Side-chain changes in a nanobody modelled against a Planctomycetaceae STAS domain protein

The starting design is a 120-residue nanobody (VHH) that sits against the β-strands of its target, a STAS domain-containing protein from Planctomycetaceae. Every structure and binding outcome here is computed, not measured.

Target sequence: MTDLSKHFHLYKRGKLTLIGFDARHLDDPTIAADCLDRLLELVDSHQCEVLVVDLMDVKVVSSWILGVLAAVKRHGIDVELYHPTAELRDVLATTHLDNLLHIRHDKQTDETS

Starting design: QVQLQESGGGLVQPGGSLRLSCAASGSGFKIKAMGWYRQAPGKQREQVATIFFFNRSEYADSVKGRFTISRDNAKNTVYLQMNSLKPEDTAVYYCNALNNSKREEPEYSWGQGTQVTVSS

Predicted structure:
Amino acid sequence: MTDLSKHFHLYKRGKLTLIGFDARHLDDPTIAADCLDRLLELVDSHQCEVLVVDLMDVKVVSSWILGVLAAVKRHGIDVELYHPTAELRDVLATTHLDNLLHIRHDKQTDETS
Amino acid sequence: QVQLQESGGGLVQPGGSLRLSCAASGSGFKIKAMGWYRQAPGKQREQVATIFFFNRSEYADSVKGRFTISRDNAKNTVYLQMNSLKPEDTAVYYCNALNNSKREEPEYSWGQGTQVTVSS
């Protein structure tokens, strides 16, 4: 069984797949080199149609993660992003990745925290 | 720790309806999905329906078209509307939640279950 936890948090696998990242994933460049392959294996093995990425814990913009997500989109998987920071939204717009990756908002979100 | 409280189970005739509720409470967690599983006597627990924080839903094939999961974002509560009930739907229904436990692995939380009995 492949351990994916060092590359990203996996919350749900299937036609709709839900993942997240935090600082442990984003600070290690050796994980970046392998992350795309692991993500492509995940989406292929579960016939994924939509990859939903929760960016709530992503505070620092990392260019490699955007490249990985763009590559997943080009692989034929719709990619939806939730909870990006303002900085990340700006980078997506500046790089024109917002034409590839769908930035979403929760319509009615009440959080218990 | 998230705490889950189910309600709404009971006895109903075939063809009838029930609405189950599950309220989540606690602090220091973010819920990614909530849903319902069921377990009939002598059988394994099976998924019934799941709703994600982005308001998409999944259903077991056996309940598609008869059951509807929904979410009240204001109350952190999910509902399962069960229509056209059949004796095969008789089971203990468990609410579950998929959440972050701090900065660790994804964590699943379970309610205590509510009995649904469909009988003539």

Numbering runs sequentially along each chain and follows no antibody scheme. In the binder's CDR2, F52, F53 and F54 cover a largely nonpolar patch around target L16, L18, V52 and Y82, while R56 and E58 pair with target E80 and K12. In CDR1, K30 touches target M56 and K32 pairs with target D54. Binder K32 also joins L98, N100 and P106 of CDR3 around target Y11. Each step makes one change to the current lead, the best binder design up to that point.

1. F53W enlarges a CDR2 ring that rests against target L18, D54, Y82 and H83. Per the model, binding moves sharply downward relative to the starting design, which remains the lead. The variant cannot be placed reliably, so its contacts are unknown, but the indole may be too large for this site.

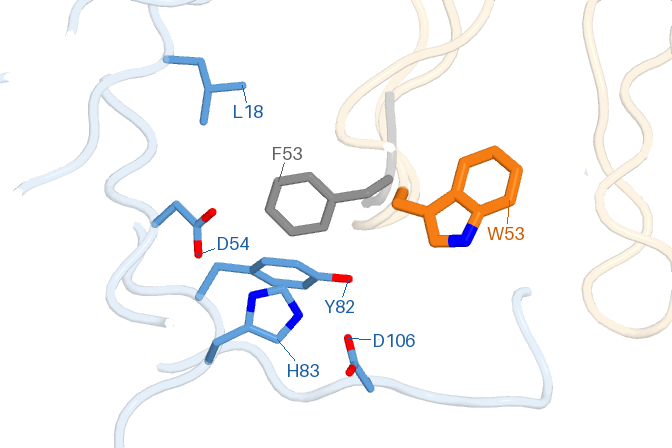
F53W near target L18, D54, Y82 and H83, with the old side chain gray, the new one orange and target residues blue. In every panel, a dashed line is a polar contact in that particular model; a bond that most other predictions lack is treated as absent in the text.

2. F52P puts proline in place of the ring lying against target K12, L16 and L18. In the prediction, the variant looks like a far worse binder than the current lead and is dropped. No dependable complex emerges. Proline removes much of the nonpolar surface and restricts the backbone, and either effect could unsettle CDR2.

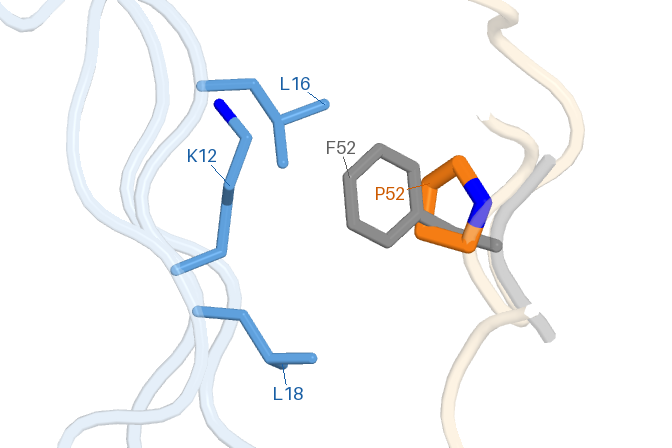
F52P laid onto the earlier design's pose, beside target K12, L16 and L18.

3. N100R replaces a CDR3 asparagine that hydrogen-bonds to target Y11. With this change the complex is expected to form more readily, and the variant becomes the current lead. Arginine keeps the hydrogen bond, lies along target H9 and Y11, and forms salt bridges with D22 and D57. Its length and charge probably let it use acidic groups that asparagine does not reach.

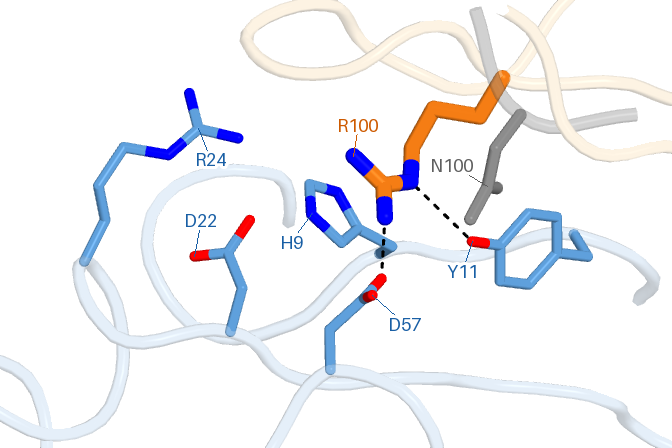
N100R among target H9, Y11, D22 and D57.

4. R100Y exchanges that arginine, with its salt bridges to target D22 and D57, for a neutral aromatic residue. Modelled binding moves downward, so R100 stays. Tyrosine still touches target H9 and Y11 and hydrogen-bonds to both aspartates, and binder E105 gains a hydrogen bond to target S5. Since the partners are so similar, the missing positive charge is the likely cost.

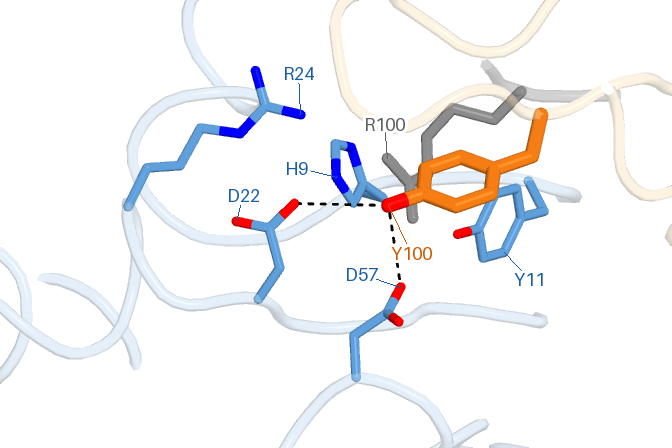
R100Y among target H9, Y11, D22 and D57.

5. F53W returns, now alongside R100, again replacing the ring that meets target L18, D54, Y82 and H83. The variant is predicted to be a far worse binder than the current lead and is set aside. Once more it has no reliable placement, suggesting that the added CDR3 contacts cannot offset a poor fit in CDR2.

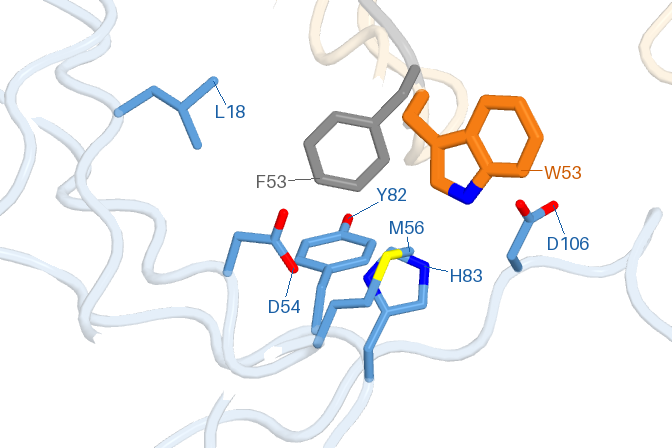
F53W beside target L18, D54, M56, Y82 and H83.

6. F54Y adds a hydroxyl to the ring that contacts target L16, L18, V52 and Y82. The complex is expected to form far less readily, and F54 is retained. The model settles on no trustworthy arrangement. One plausible reason is that the hydroxyl would have to shed water and find room among nonpolar side chains.

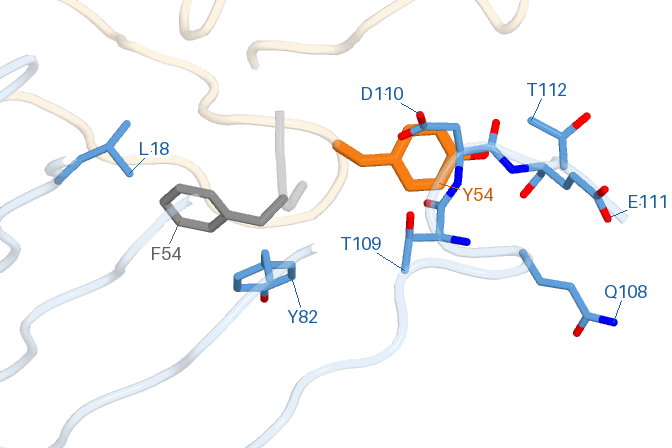
F54Y laid onto the earlier design's pose, with target L18, Y82 and Q108 to T112.

7. L98A shortens a CDR3 side chain that touches target Y11. Per the model, binding moves upward, and A98 joins R100 in the current lead. Alanine still meets Y11, but the binder settles differently: T50 reaches target K12, F52 picks up target L18, and E58 trades its salt bridge with target K12 for a hydrogen bond to the L16 backbone. Binder K30 and P106 lose contact with target M56 and H9, respectively. The smaller residue may permit a better overall seating.

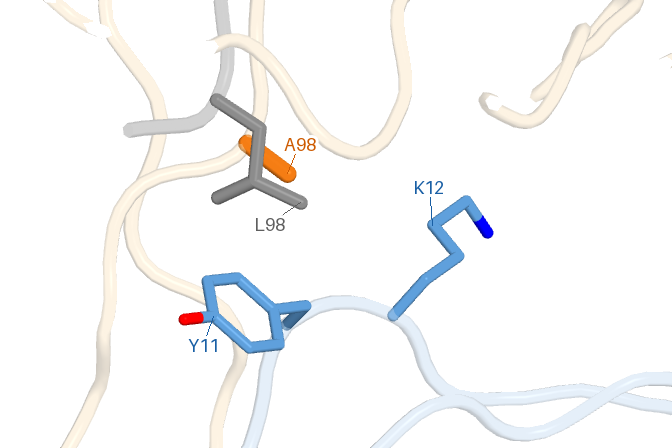
L98A next to target Y11 and K12.

8. K32Y replaces the CDR1 lysine that lies against target Y11 and pairs with D54. The modelled variant looks like a much worse binder than the current lead and is discarded. Its position on the target is uncertain. Tyrosine cannot supply the salt bridge, and its ring may also crowd a space suited to a slender chain.

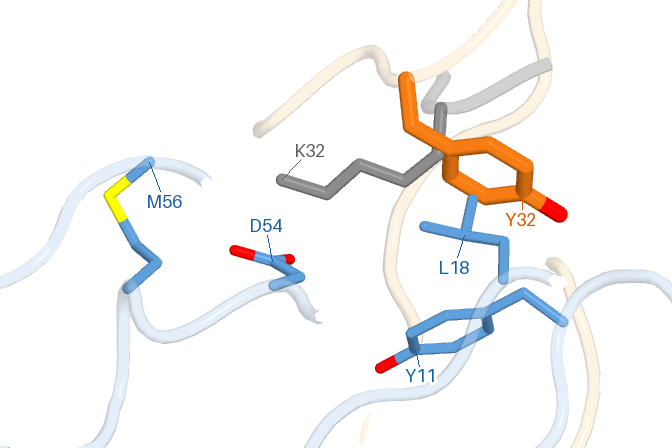
K32Y near target Y11, L18, D54 and M56.

9. F53L substitutes a smaller, aliphatic side chain for the ring against target L18, D54, Y82 and H83. The complex is predicted to form much less readily, so the lead is unchanged. Leucine keeps only the contact with D54, while binder E58 reverts to its salt bridge with target K12 and binder Y108 leaves that lysine. Hydrophobicity alone appears insufficient without the ring's reach and flat shape.

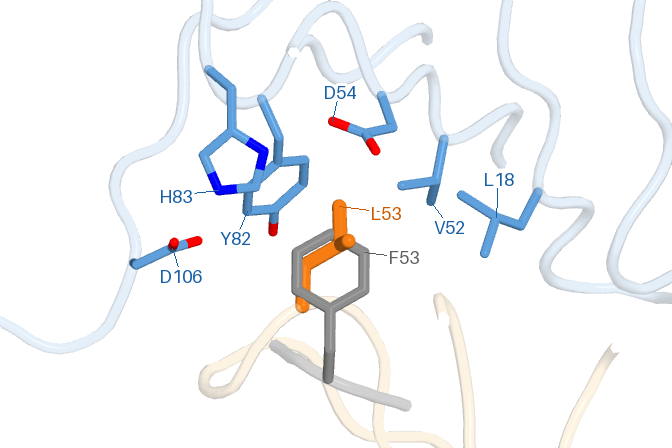
F53L beside target L18, D54, Y82 and H83.

10. Y108L replaces a CDR3 tyrosine that leans on target K12. Computed binding moves neither clearly up nor down, and the lead keeps Y108. Leucine finds no lasting partner, and the binder repositions. Its P106 gains target H9 and Y11, while its S101 and K102 lose backbone hydrogen bonds to target L10 and L4. These gains and losses may roughly cancel.

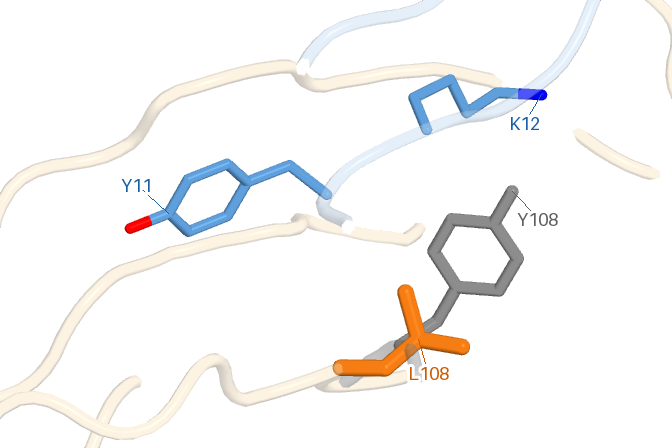
Y108L near target Y11 and K12.

11. E104R reverses the charge of a CDR3 residue that touches target T2 and L4, makes a backbone hydrogen bond to R13 and lies near the acidic E41. The variant looks like a better binder in the model and becomes the current lead. In a rearranged complex, binder R104 contacts target D57 and makes backbone hydrogen bonds to H9 and R24. Binder K30 regains target M56, and framework Y37 bonds to target K12, although binder R56 and R100 give up target L16 and H9. Relief of repulsion and a positive charge near target D57 may both help, but their effects cannot be separated from the wider movement.

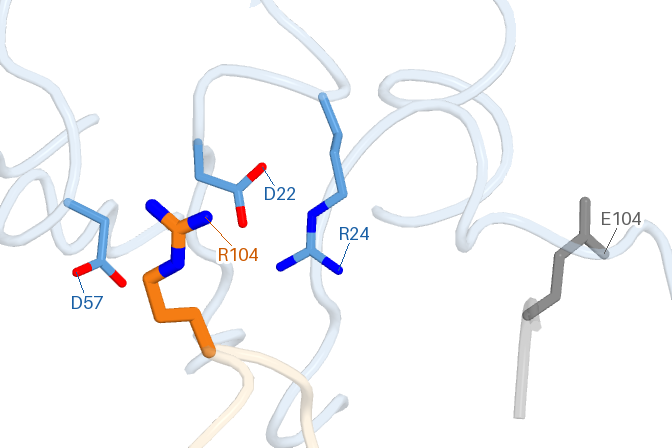
E104R with target D22, R24 and D57, the old binder laid onto the new pose.

12. R56Q neutralizes a CDR2 arginine that pairs with target E80 but also sits near the target's own R104. The complex is expected to form far less readily, and R56 stays. Glutamine hydrogen-bonds to target R104, yet the salt bridge is gone and binder F53 loses target H83. Attraction to E80 seems to outweigh the nearby like charge.

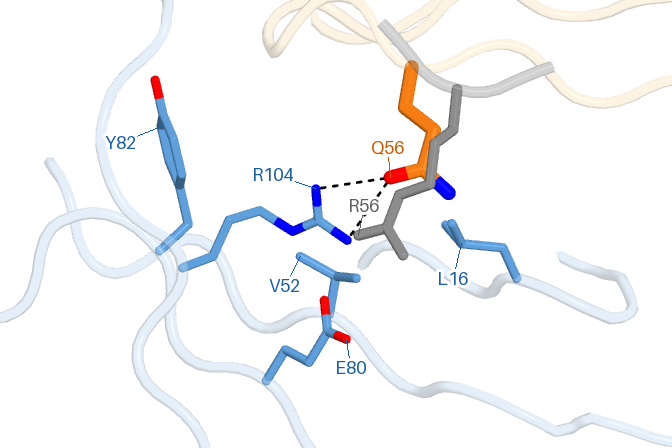
R56Q among target L16, E80, Y82 and R104.

13. F52Y adds a hydroxyl to the ring against target K12, L16 and L18. Predicted binding moves steeply downward, and the change is not kept. Tyrosine preserves those contacts and adds a hydrogen bond to the target L16 backbone, so its local contacts do not explain the result. Losses elsewhere, at target K15, M56 and R24, may contribute.

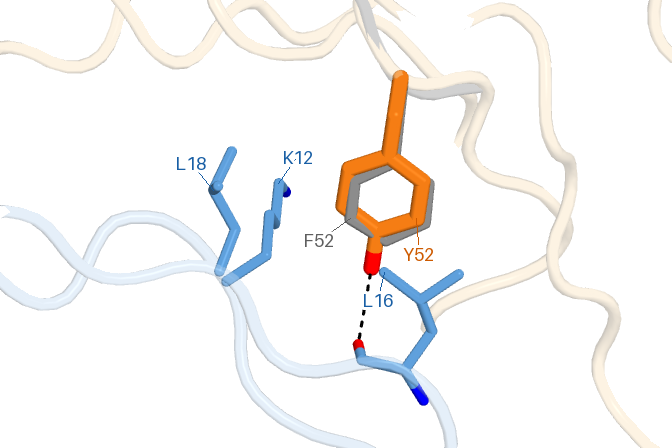
F52Y beside target K12, L16 and L18.

14. F53S puts a small polar residue in place of the ring meeting target L18, D54, Y82 and H83. The variant is modelled as a far worse binder than the current lead, which keeps F53. Serine makes no persistent contact, and binder Y37 loses its hydrogen bond to target K12. Together with tryptophan and leucine, this points to a site closely matched to a phenyl ring.

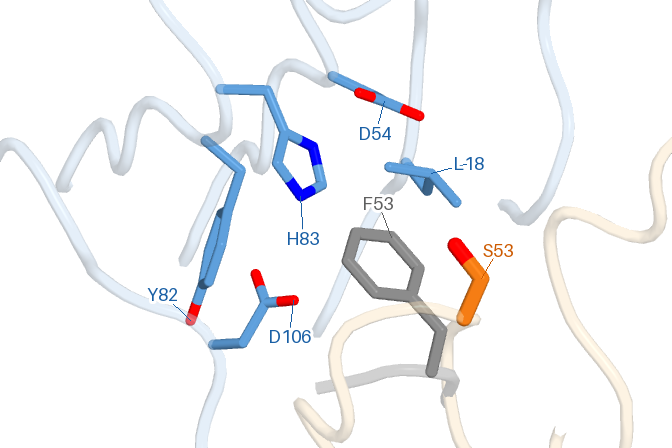
F53S near target L18, D54, Y82 and H83.

15. P106I replaces a CDR3 proline resting on target H9, L10 and Y11. The complex is predicted to form less readily, so P106 remains. Isoleucine touches the same residues, but binder R100 loses target M56 and binder R103 loses its backbone hydrogen bond to target R24. Proline's rigidity may hold the loop in a shape that serves its neighbours.

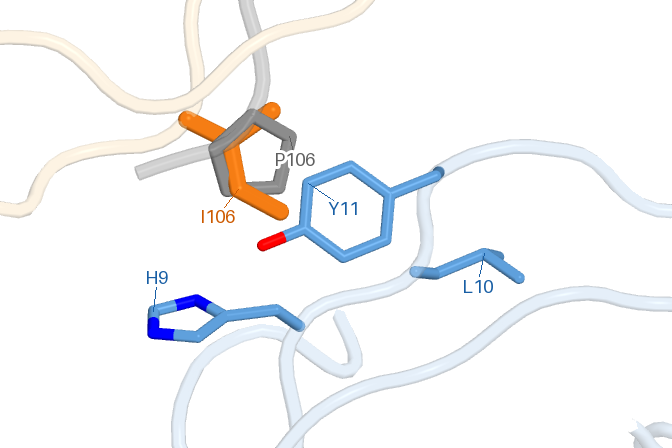
P106I against target H9, L10 and Y11.

16. R104N shortens and neutralizes the binder arginine that touches target D57 and makes backbone hydrogen bonds to H9 and R24. Per the model, binding moves far downward, and the arginine is retained. The binder changes position, and asparagine touches only target S5. As with glutamate at this position, the bonds to H9 and R24 are absent, suggesting that arginine helps place the loop where they can form.

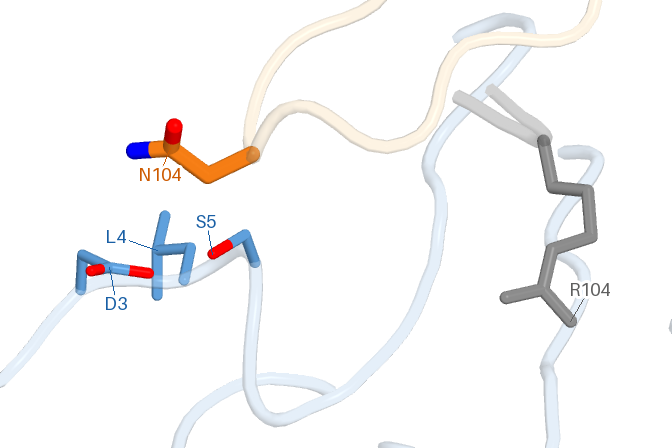
R104N with target D3, L4 and S5, the old binder laid onto the new pose.

17. F54N swaps the ring now against target L18, V52 and Y82 for a small amide. In the prediction, the variant looks like a much worse binder than the current lead and is dropped. Asparagine touches and hydrogen-bonds to Y82 but loses L18 and V52. As with tyrosine, a polar group seems poorly suited to this nonpolar patch.

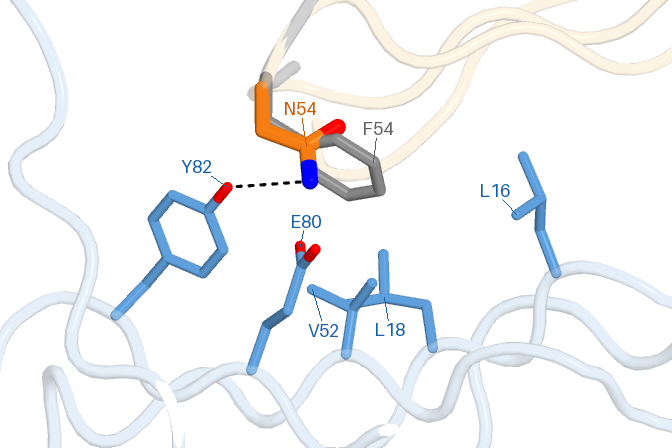
F54N among target L16, L18, V52 and Y82.

18. E105Y replaces a CDR3 glutamate that forms a salt bridge with target R24. The complex is expected to form about as readily, and the lead keeps E105. Tyrosine only grazes target H9 and R24. The salt bridge therefore appears to add little, perhaps because water competes for both charges.

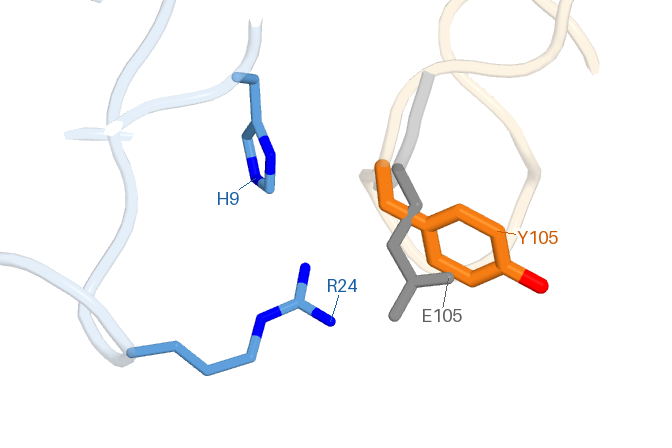
E105Y near target H9 and R24.

The best design overall is the one from step 11, which carries N100R, L98A and E104R. It is predicted to bind far better than the starting design, and its interface is modelled with confidence.

Final design: QVQLQESGGGLVQPGGSLRLSCAASGSGFKIKAMGWYRQAPGKQREQVATIFFFNRSEYADSVKGRFTISRDNAKNTVYLQMNSLKPEDTAVYYCNAANRSKRREPEYSWGQGTQVTVSS

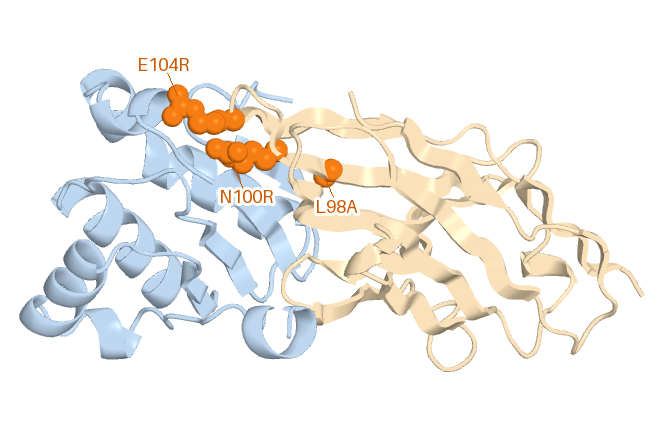
The whole final complex, with the target pale blue, the binder pale orange and the side chains that differ from the start as orange spheres.

Against this target, the predictions favor a binder that keeps phenylalanine at positions 52, 53 and 54, covering the strand surface around target L16, L18, V52 and Y82. Every replacement tried there, even the addition of a hydroxyl, greatly weakens predicted binding. Around this core they favor positive side chains facing the target's acids: binder K32 at D54, R56 at E80, and R100 and R104 near D57. In CDR3 they also prefer a small alanine at 98, against target Y11, and proline at 106, while positions 105 and 108 each tolerate the one substitution tried. The changes to avoid, on these predictions, are those that resize the CDR2 rings, make them polar, or trade those positive charges for neutral groups, even when a new hydrogen bond results.